# Mutating a nanobody against an excisionase family DNA binding protein

The target was an excisionase family DNA binding protein from Verrucomicrobiaceae.

Target sequence: MPPIRNIEPQNTMEHTEDRLISLAQAGERLSLSKRAIYRLIAKGDLPRPVKVGGATRLYASDITHYLVNLKSARK

Starting nanobody, numbered sequentially along the chain: QVQLQESGGGLVQAGGSLRLSCAASGSDFSTWSMGWYRQAPGKLRELVAAIGSGGSTLYADSVKGRFTISRDNAKNTVYLQMNSLKAEDTAVYYCNALVRERGRLQPYWGQGTQVTVSS

The two are predicted to dock like this:
Amino acid sequence: MPPIRNIEPQNTMEHTEDRLISLAQAGERLSLSKRAIYRLIAKGDLPRPVKVGGATRLYASDITHYLVNLKSARK
Amino acid sequence: QVQLQESGGGLVQAGGSLRLSCAASGSDFSTWSMGWYRQAPGKLRELVAAIGSGGSTLYADSVKGRFTISRDNAKNTVYLQMNSLKAEDTAVYYCNALVRERGRLQPYWGQGTQVTVSS
């Protein structure tokens, strides 16, 4: 059985659960480095992260809002 | 102060339809990104649909083709049209907004509206 890349549905989201994620996981979802995630936060393009036991986290919903606004900004 | 109020939930038979509304208070509604999330008992809250300030949409795989998110900026309202409802759609549905305040993005959530789909 050969591996098949799925057809990317234009308006579909794979990671639907709204959980806390690390900045590295946020980077994986956006194909950006952790440093790029910090820059987005500093610019105000992502919300301020929360601290959980000293660990810096974003909500998955923060990434969803970023993605849908990015789609709207394609010009 | 941003407030979000969901309405339109209720009991419906499988195969039926419901339209949820989320009325928002705020002066810059057209600039907000909005979403619908749902939470069934014992499960994590999950994305259903999102709509950006420019009108682009995203859907969970489980609802694509059945649900439609839309917004009416003149009425400060976001909608979720739910067709072909299934028992697995039973959940509390939450409206969500990401709003820029003083240069920072702030999330807001409604109190939720129950949708129950009977077979």

Every structure and every effect on binding described here was computed rather than measured in an experiment.

## G52Y

G52Y, in the binder's CDR2, was predicted to impair binding severely. G52 had only grazed the target's V68, N69 and S72, and with tyrosine the complex could not be modelled reliably. Glycine has no side chain, so its sparse contacts can be deceptive: there may have been no room for a ring against this target helix. The starting design remained the parent.

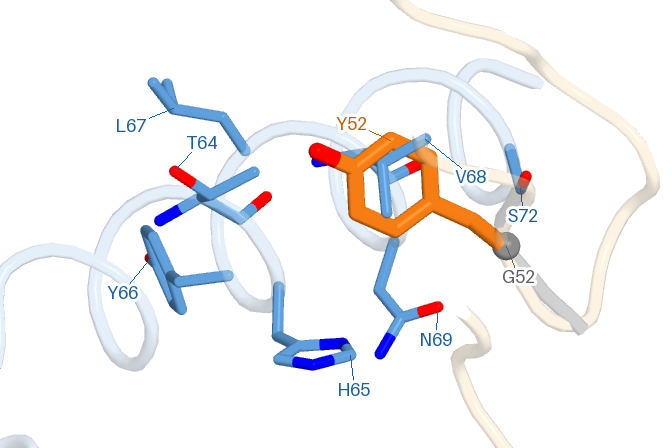
G52Y overlaid on the parent's pose near target V68, N69 and S72, with the old side chain in gray, the new one in orange and target residues in blue. These views use one predicted model apiece and draw its polar contacts as dashes; the text follows the consensus of the predictions, so the two can differ.

## M34V and G52T

The variant combining M34V in CDR1 with G52T underperformed badly in silico. The binder's M34 had brushed target H65, but the variant yielded no dependable complex to compare. Even threonine might have crowded position 52, although M34V could also have been responsible.

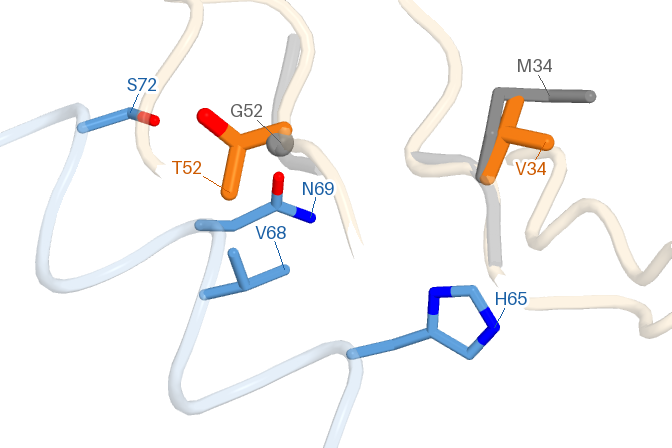
G52T and M34V overlaid on the parent's pose, with target H65, V68, N69 and S72.

## L58R and R104I

Together, L58R in CDR2 and R104I in CDR3 were expected to hurt greatly. The binder's L58 had rested against target N11, L67, V68 and K71, while its R104 lay along target R48 despite their shared positive charge. The variant's placement was uncertain. Removing one possible repulsion may have been outweighed by putting a charge on a partly hydrophobic patch, next to a lysine.

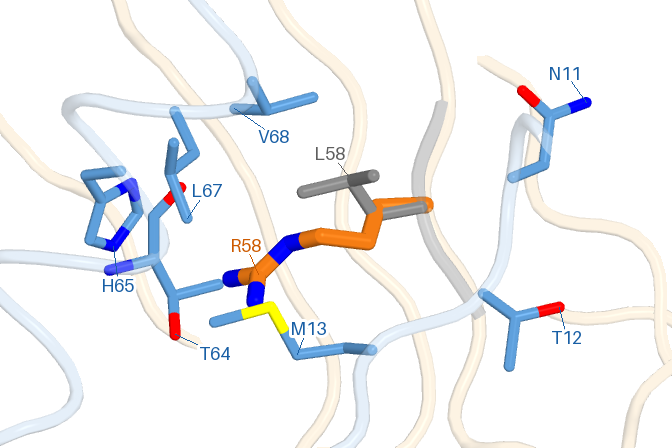
L58R overlaid on the parent's pose, with target N11, M13, L67 and V68.

## S33R and L58Q

A large predicted loss of binding followed from S33R with L58Q. The binder's S33, in CDR1, had touched and hydrogen-bonded to target H65. Arginine was much longer than that serine, and glutamine less hydrophobic than the leucine it replaced. Either could have mattered, and no credible binding mode emerged to distinguish them.

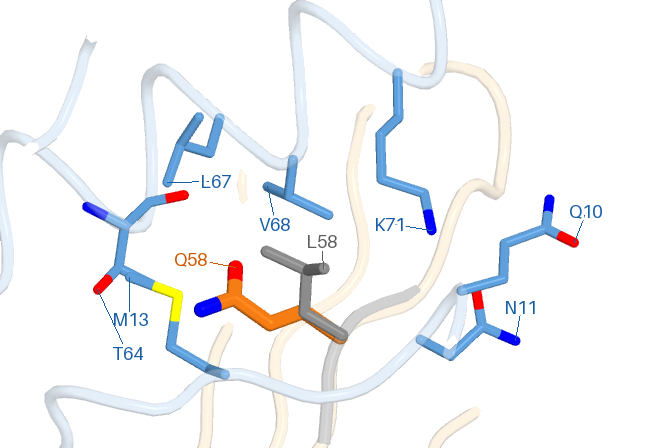
L58Q overlaid on the parent's pose, with target N11, L67, V68 and K71.

## G54H and G55A

The CDR2 pair G54H and G55A underperformed the parent in silico. Both glycines had sat at the edge of target S72. Histidine made fuller contact with it and alanine stayed marginal, but the binder's S56 lost its backbone hydrogen bond to that serine. Replacing two flexible residues may have reshaped the loop unfavorably.

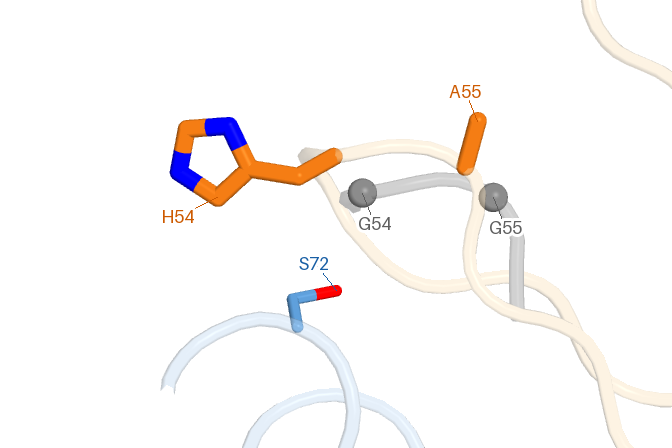
G54H and G55A beside target S72.

## S56T and L58G

S56T with L58G was predicted to impair binding sharply. The binder's S56 had touched target K71 and S72, hydrogen-bonding to the latter, and the variant had no well-defined position on the target. Threonine retained a hydroxyl whereas glycine removed a whole hydrophobic side chain, making L58G the likelier, though unproven, cause.

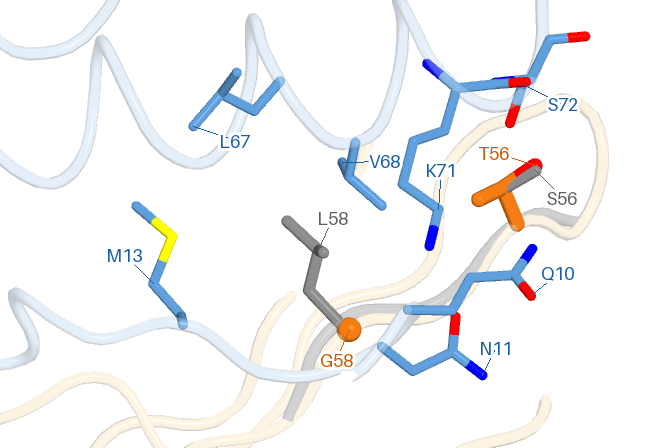
S56T and L58G overlaid on the parent's pose, with target L67, V68, K71 and S72.

## S33L and S53R

Combining S33L with S53R left the variant far behind the parent in silico. The binder's S33 had hydrogen-bonded to target H65, and the backbone of its S53 to target N69. Both replacements added bulk beside the same helix, and leucine offered no hydroxyl. These were only possible explanations, since the resulting complex was too uncertain to interpret.

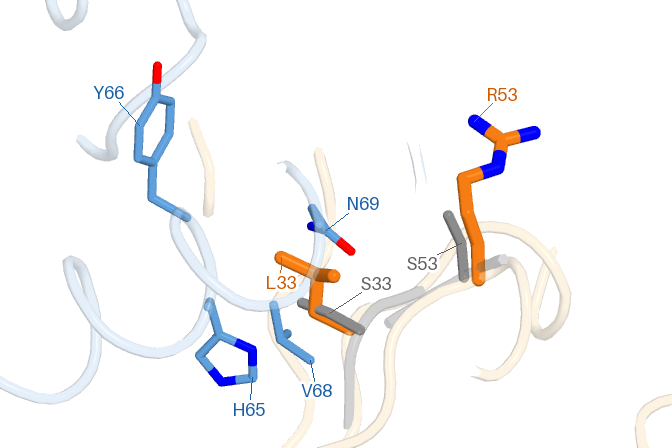
S33L and S53R overlaid on the parent's pose, with target H65, V68 and N69.

## S56P and L98Y

S56P with L98Y was predicted to improve binding. In CDR3, the binder's L98 had contacted target P47 and H65. Tyrosine kept both and reached target S61 and D62, hydrogen-bonding to each and to the D62 backbone. A ring tipped with a hydroxyl seemed well suited to a site with both nonpolar surface and polar partners.

Proline at 56 gave up the serine's hydrogen bonds but stayed against target K71 and S72. Elsewhere, the backbone of binder S53 switched from target N69 to S72, and binder R104 gained a hydrogen bond to the backbone of target I41. Neither mutation could be credited alone, and both were carried into the new parent.

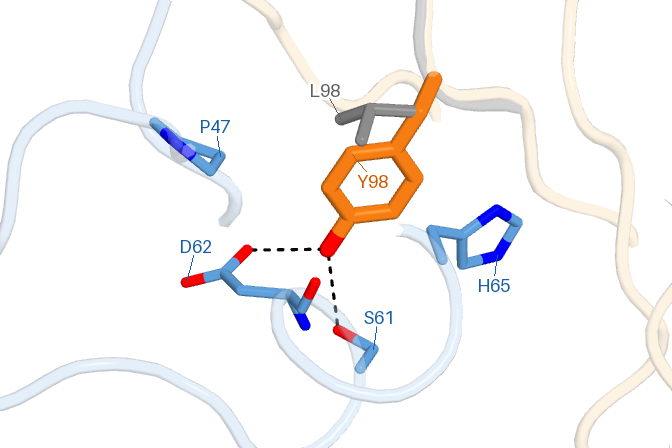
L98Y with target P47, S61, D62 and H65, the old binder overlaid on the new pose.

## Y98L and Q106Y

Reverting position 98 with Y98L, alongside Q106Y, was expected to hurt. Leucine still touched target P47 and H65 but lost the hydrogen bonds to S61 and D62. The binder's R104 and L105 also lost their bonds to the backbone of target I41 and G44, respectively. Neither residue at binder position 106 contacted the target consistently, which pointed toward the reversion as the cause.

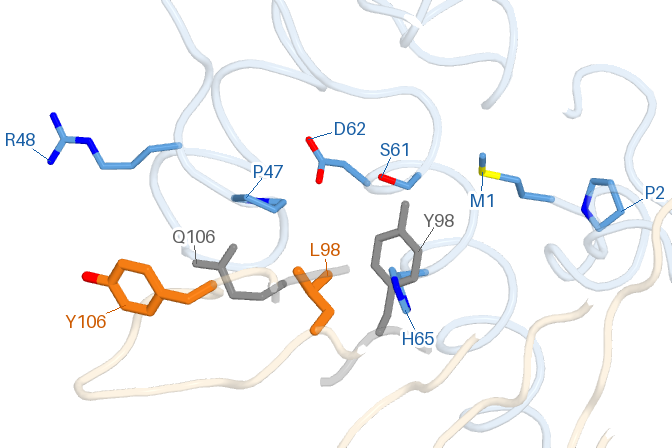
Y98L and Q106Y with target P47, R48, S61, D62 and H65.

## Y98L and Q106E

Y98L paired with Q106E also underperformed in silico. The same hydrogen bonds disappeared, and the binder's new glutamate found no lasting partner on the target. A matching result with such different side chains at 106 strengthened the inference that Y98 mattered, perhaps partly by holding the rest of CDR3 in place.

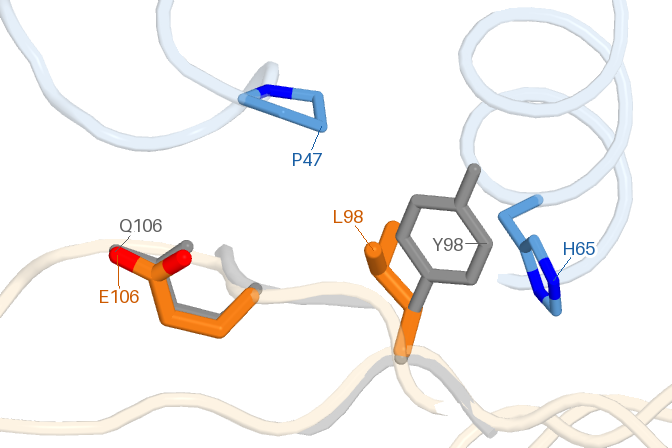
Y98L and Q106E with target P47 and H65, the old binder overlaid on the new pose.

## S33N and G54D

Predicted binding fell steeply with S33N and G54D. Asparagine kept the hydrogen bond to target H65 and added one to N69, while aspartate bonded to target S72, as the glycine backbone had in this parent. However, the binder's N96 lost its bond to H65, and its S53 lost the one to S72. The larger side chains may have disturbed their neighbors, a reminder to look beyond the mutated residue when judging a new hydrogen bond.

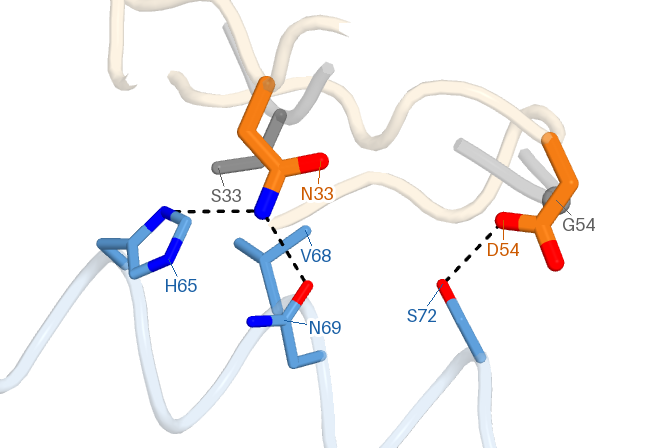
S33N and G54D with target H65, V68, N69 and S72.

## S33P

On its own, S33P was predicted to impair binding heavily. Proline touched target N69 and abandoned the serine's contact and hydrogen bond with H65. The binder's framework residue Y37 picked up a bond to H65, evidently without compensating. Together with the earlier variants, this suggested that position 33 needed both small size and a hydrogen-bonding group.

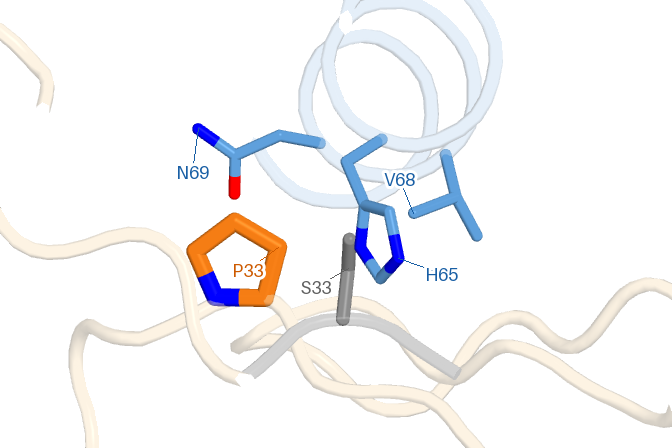
S33P with target H65, V68 and N69.

## L105M and Q106E

The CDR3 pair L105M and Q106E outperformed the parent in silico. Like leucine, methionine lay against target D45 and P47 and bonded backbone to backbone with G44. The binder's E106 made no persistent target contact, and the only addition was a hydrogen bond from binder Y37 to target H65. Flexible methionine may have fitted the target loop better, but the contacts did not clearly explain the gain. Both mutations entered the parent.

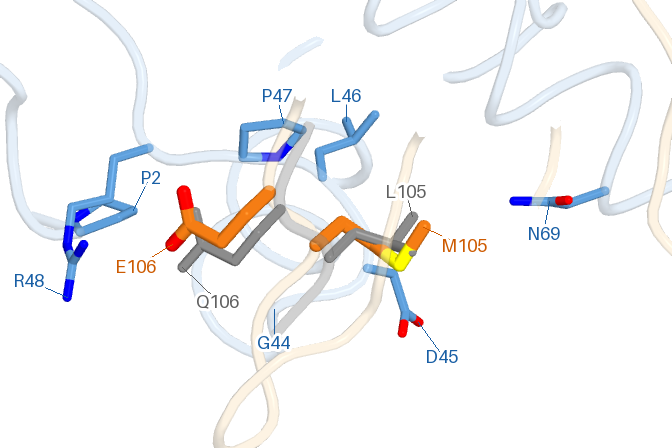
L105M and Q106E with target G44, D45, L46, P47 and R48.

## S53G

S53G left predicted binding essentially unchanged. The binder's backbone hydrogen bond to target S72 gave way to a glancing contact, while its L58 gained contact with target V68. Either these changes offset each other or the serine had contributed little. The parent kept S53.

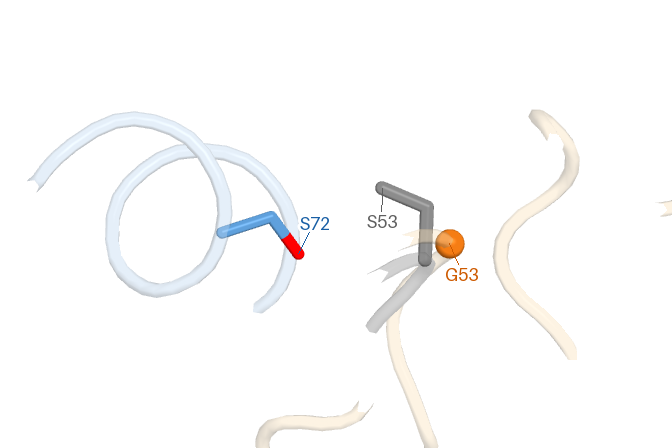
S53G beside target S72.

## G55Y

G55Y, in CDR2, was expected to help. Glycine had skimmed target S72, yet tyrosine made no sustained target contact at all, and the binder's G54 lost its backbone bond to S72.

The gains appeared in the binder's framework. There R45 moved its backbone hydrogen bond from target E17 to D18 and formed a salt bridge with D18, which binder Y37 now touched too. Binder Q39 lost contact with E17. The starting design had shown these D18 contacts as well, and how a distant tyrosine might have restored them was unclear. This variant became the parent.

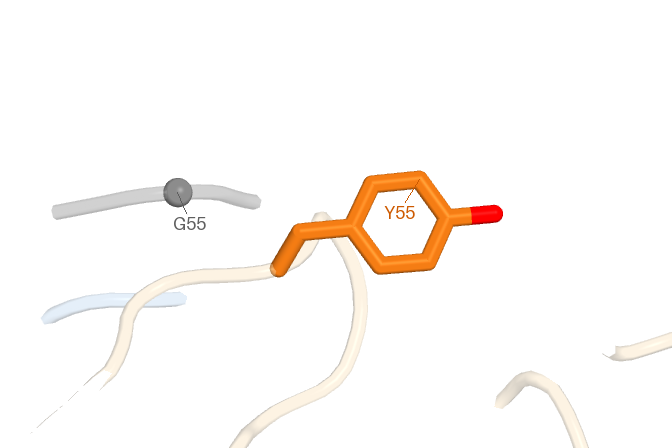
G55Y, with no target residue close enough to be drawn.

## P107A

P107A performed about as well as the parent in silico. The binder's proline, in CDR3, had leaned on target P47, and alanine lost that contact. It was probably dispensable because binder Y98 and M105 also covered P47. The parent was retained.

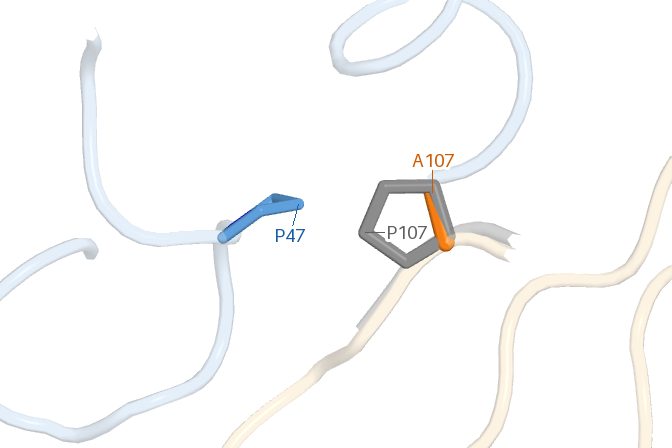
P107A beside target P47.

## Y98L and E106W

Y98L with E106W was predicted to impair binding drastically, and no trustworthy complex was obtained. The reversion removed the group that had hydrogen-bonded to target S61 and D62. The drop exceeded those of the earlier reversions, so bulky tryptophan may have added harm even though binder E106 had stayed clear of the target. The parent also differed by this point, which limited the comparison.

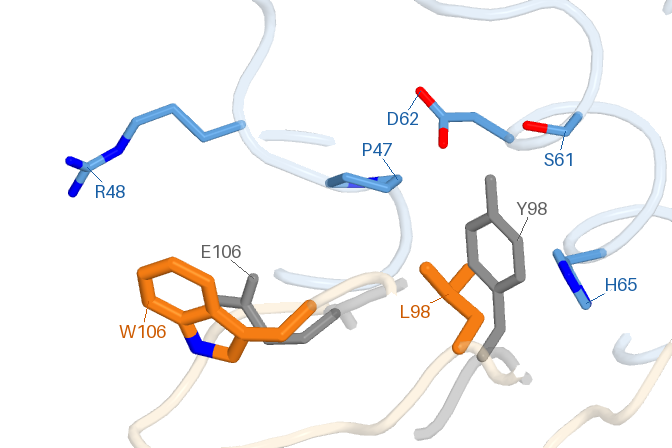
Y98L and E106W with target P47, R48, S61, D62 and H65.

## G52R

G52R underperformed by a wide margin in silico. Where glycine had lightly met target V68 and S72, arginine touched and hydrogen-bonded to N69. The whole binder shifted, and its Y37 lost contact with target D18, S61 and H65. As with tyrosine and threonine here, the simplest inference was that a side chain did not fit the original arrangement.

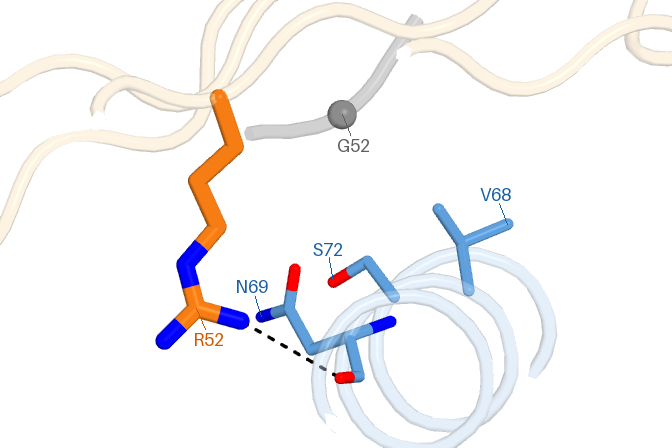
G52R with target V68, N69 and S72.

## The resulting design

The best design carried G55Y, S56P, L98Y, L105M and Q106E. It far outperformed the starting nanobody in silico, and its interface was modelled with confidence.

Final sequence: QVQLQESGGGLVQAGGSLRLSCAASGSDFSTWSMGWYRQAPGKLRELVAAIGSGYPTLYADSVKGRFTISRDNAKNTVYLQMNSLKAEDTAVYYCNAYVRERGRMEPYWGQGTQVTVSS

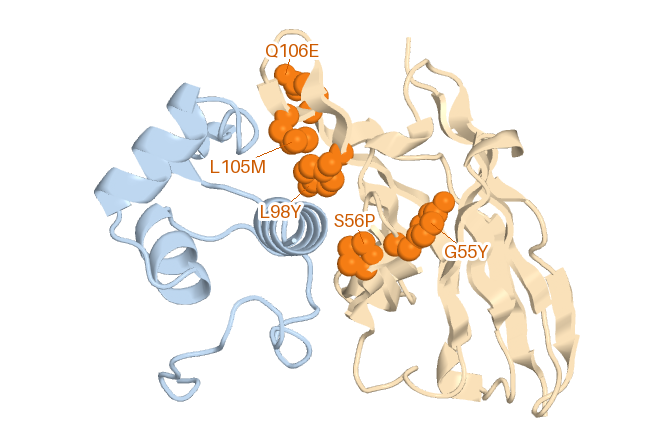
The whole final complex, with the target in pale blue, the binder in pale orange and side chains that differ from the start as orange spheres.

## What the predictions favored

The predictions favored a binder built around target H65, which hydrogen-bonded to the binder's S33, Y37 and N96. Position 33 did best as a small, polar serine. At binder position 98, tyrosine was preferred to leucine, covering target P47 and H65 while bonding to S61 and D62, although it was never changed alone.

Along target V68 to S72, the favored CDR2 had glycine at 52, a compact residue such as proline at 56 and hydrophobic leucine at 58, the last supported only by paired mutations. Tyrosine at 55 was predicted to help without a direct contact.

In CDR3, hydrophobic M105 lay against target P47, R100 formed a salt bridge with target D45, and R104 bonded to the backbone of target I41. In the framework, binder R45 paired with target D18, and binder E46 and L47 held target T16. R100 and these framework residues were never mutated, so their importance rested on modelled contacts alone. Binder positions 53 and 107 tolerated smaller residues.

The predictions argued against adding a side chain at binder position 52, replacing S33 or giving up Y98, and more tentatively against replacing L58 or enlarging G54. New hydrogen bonds were a poor guide whenever existing contacts were lost in making them.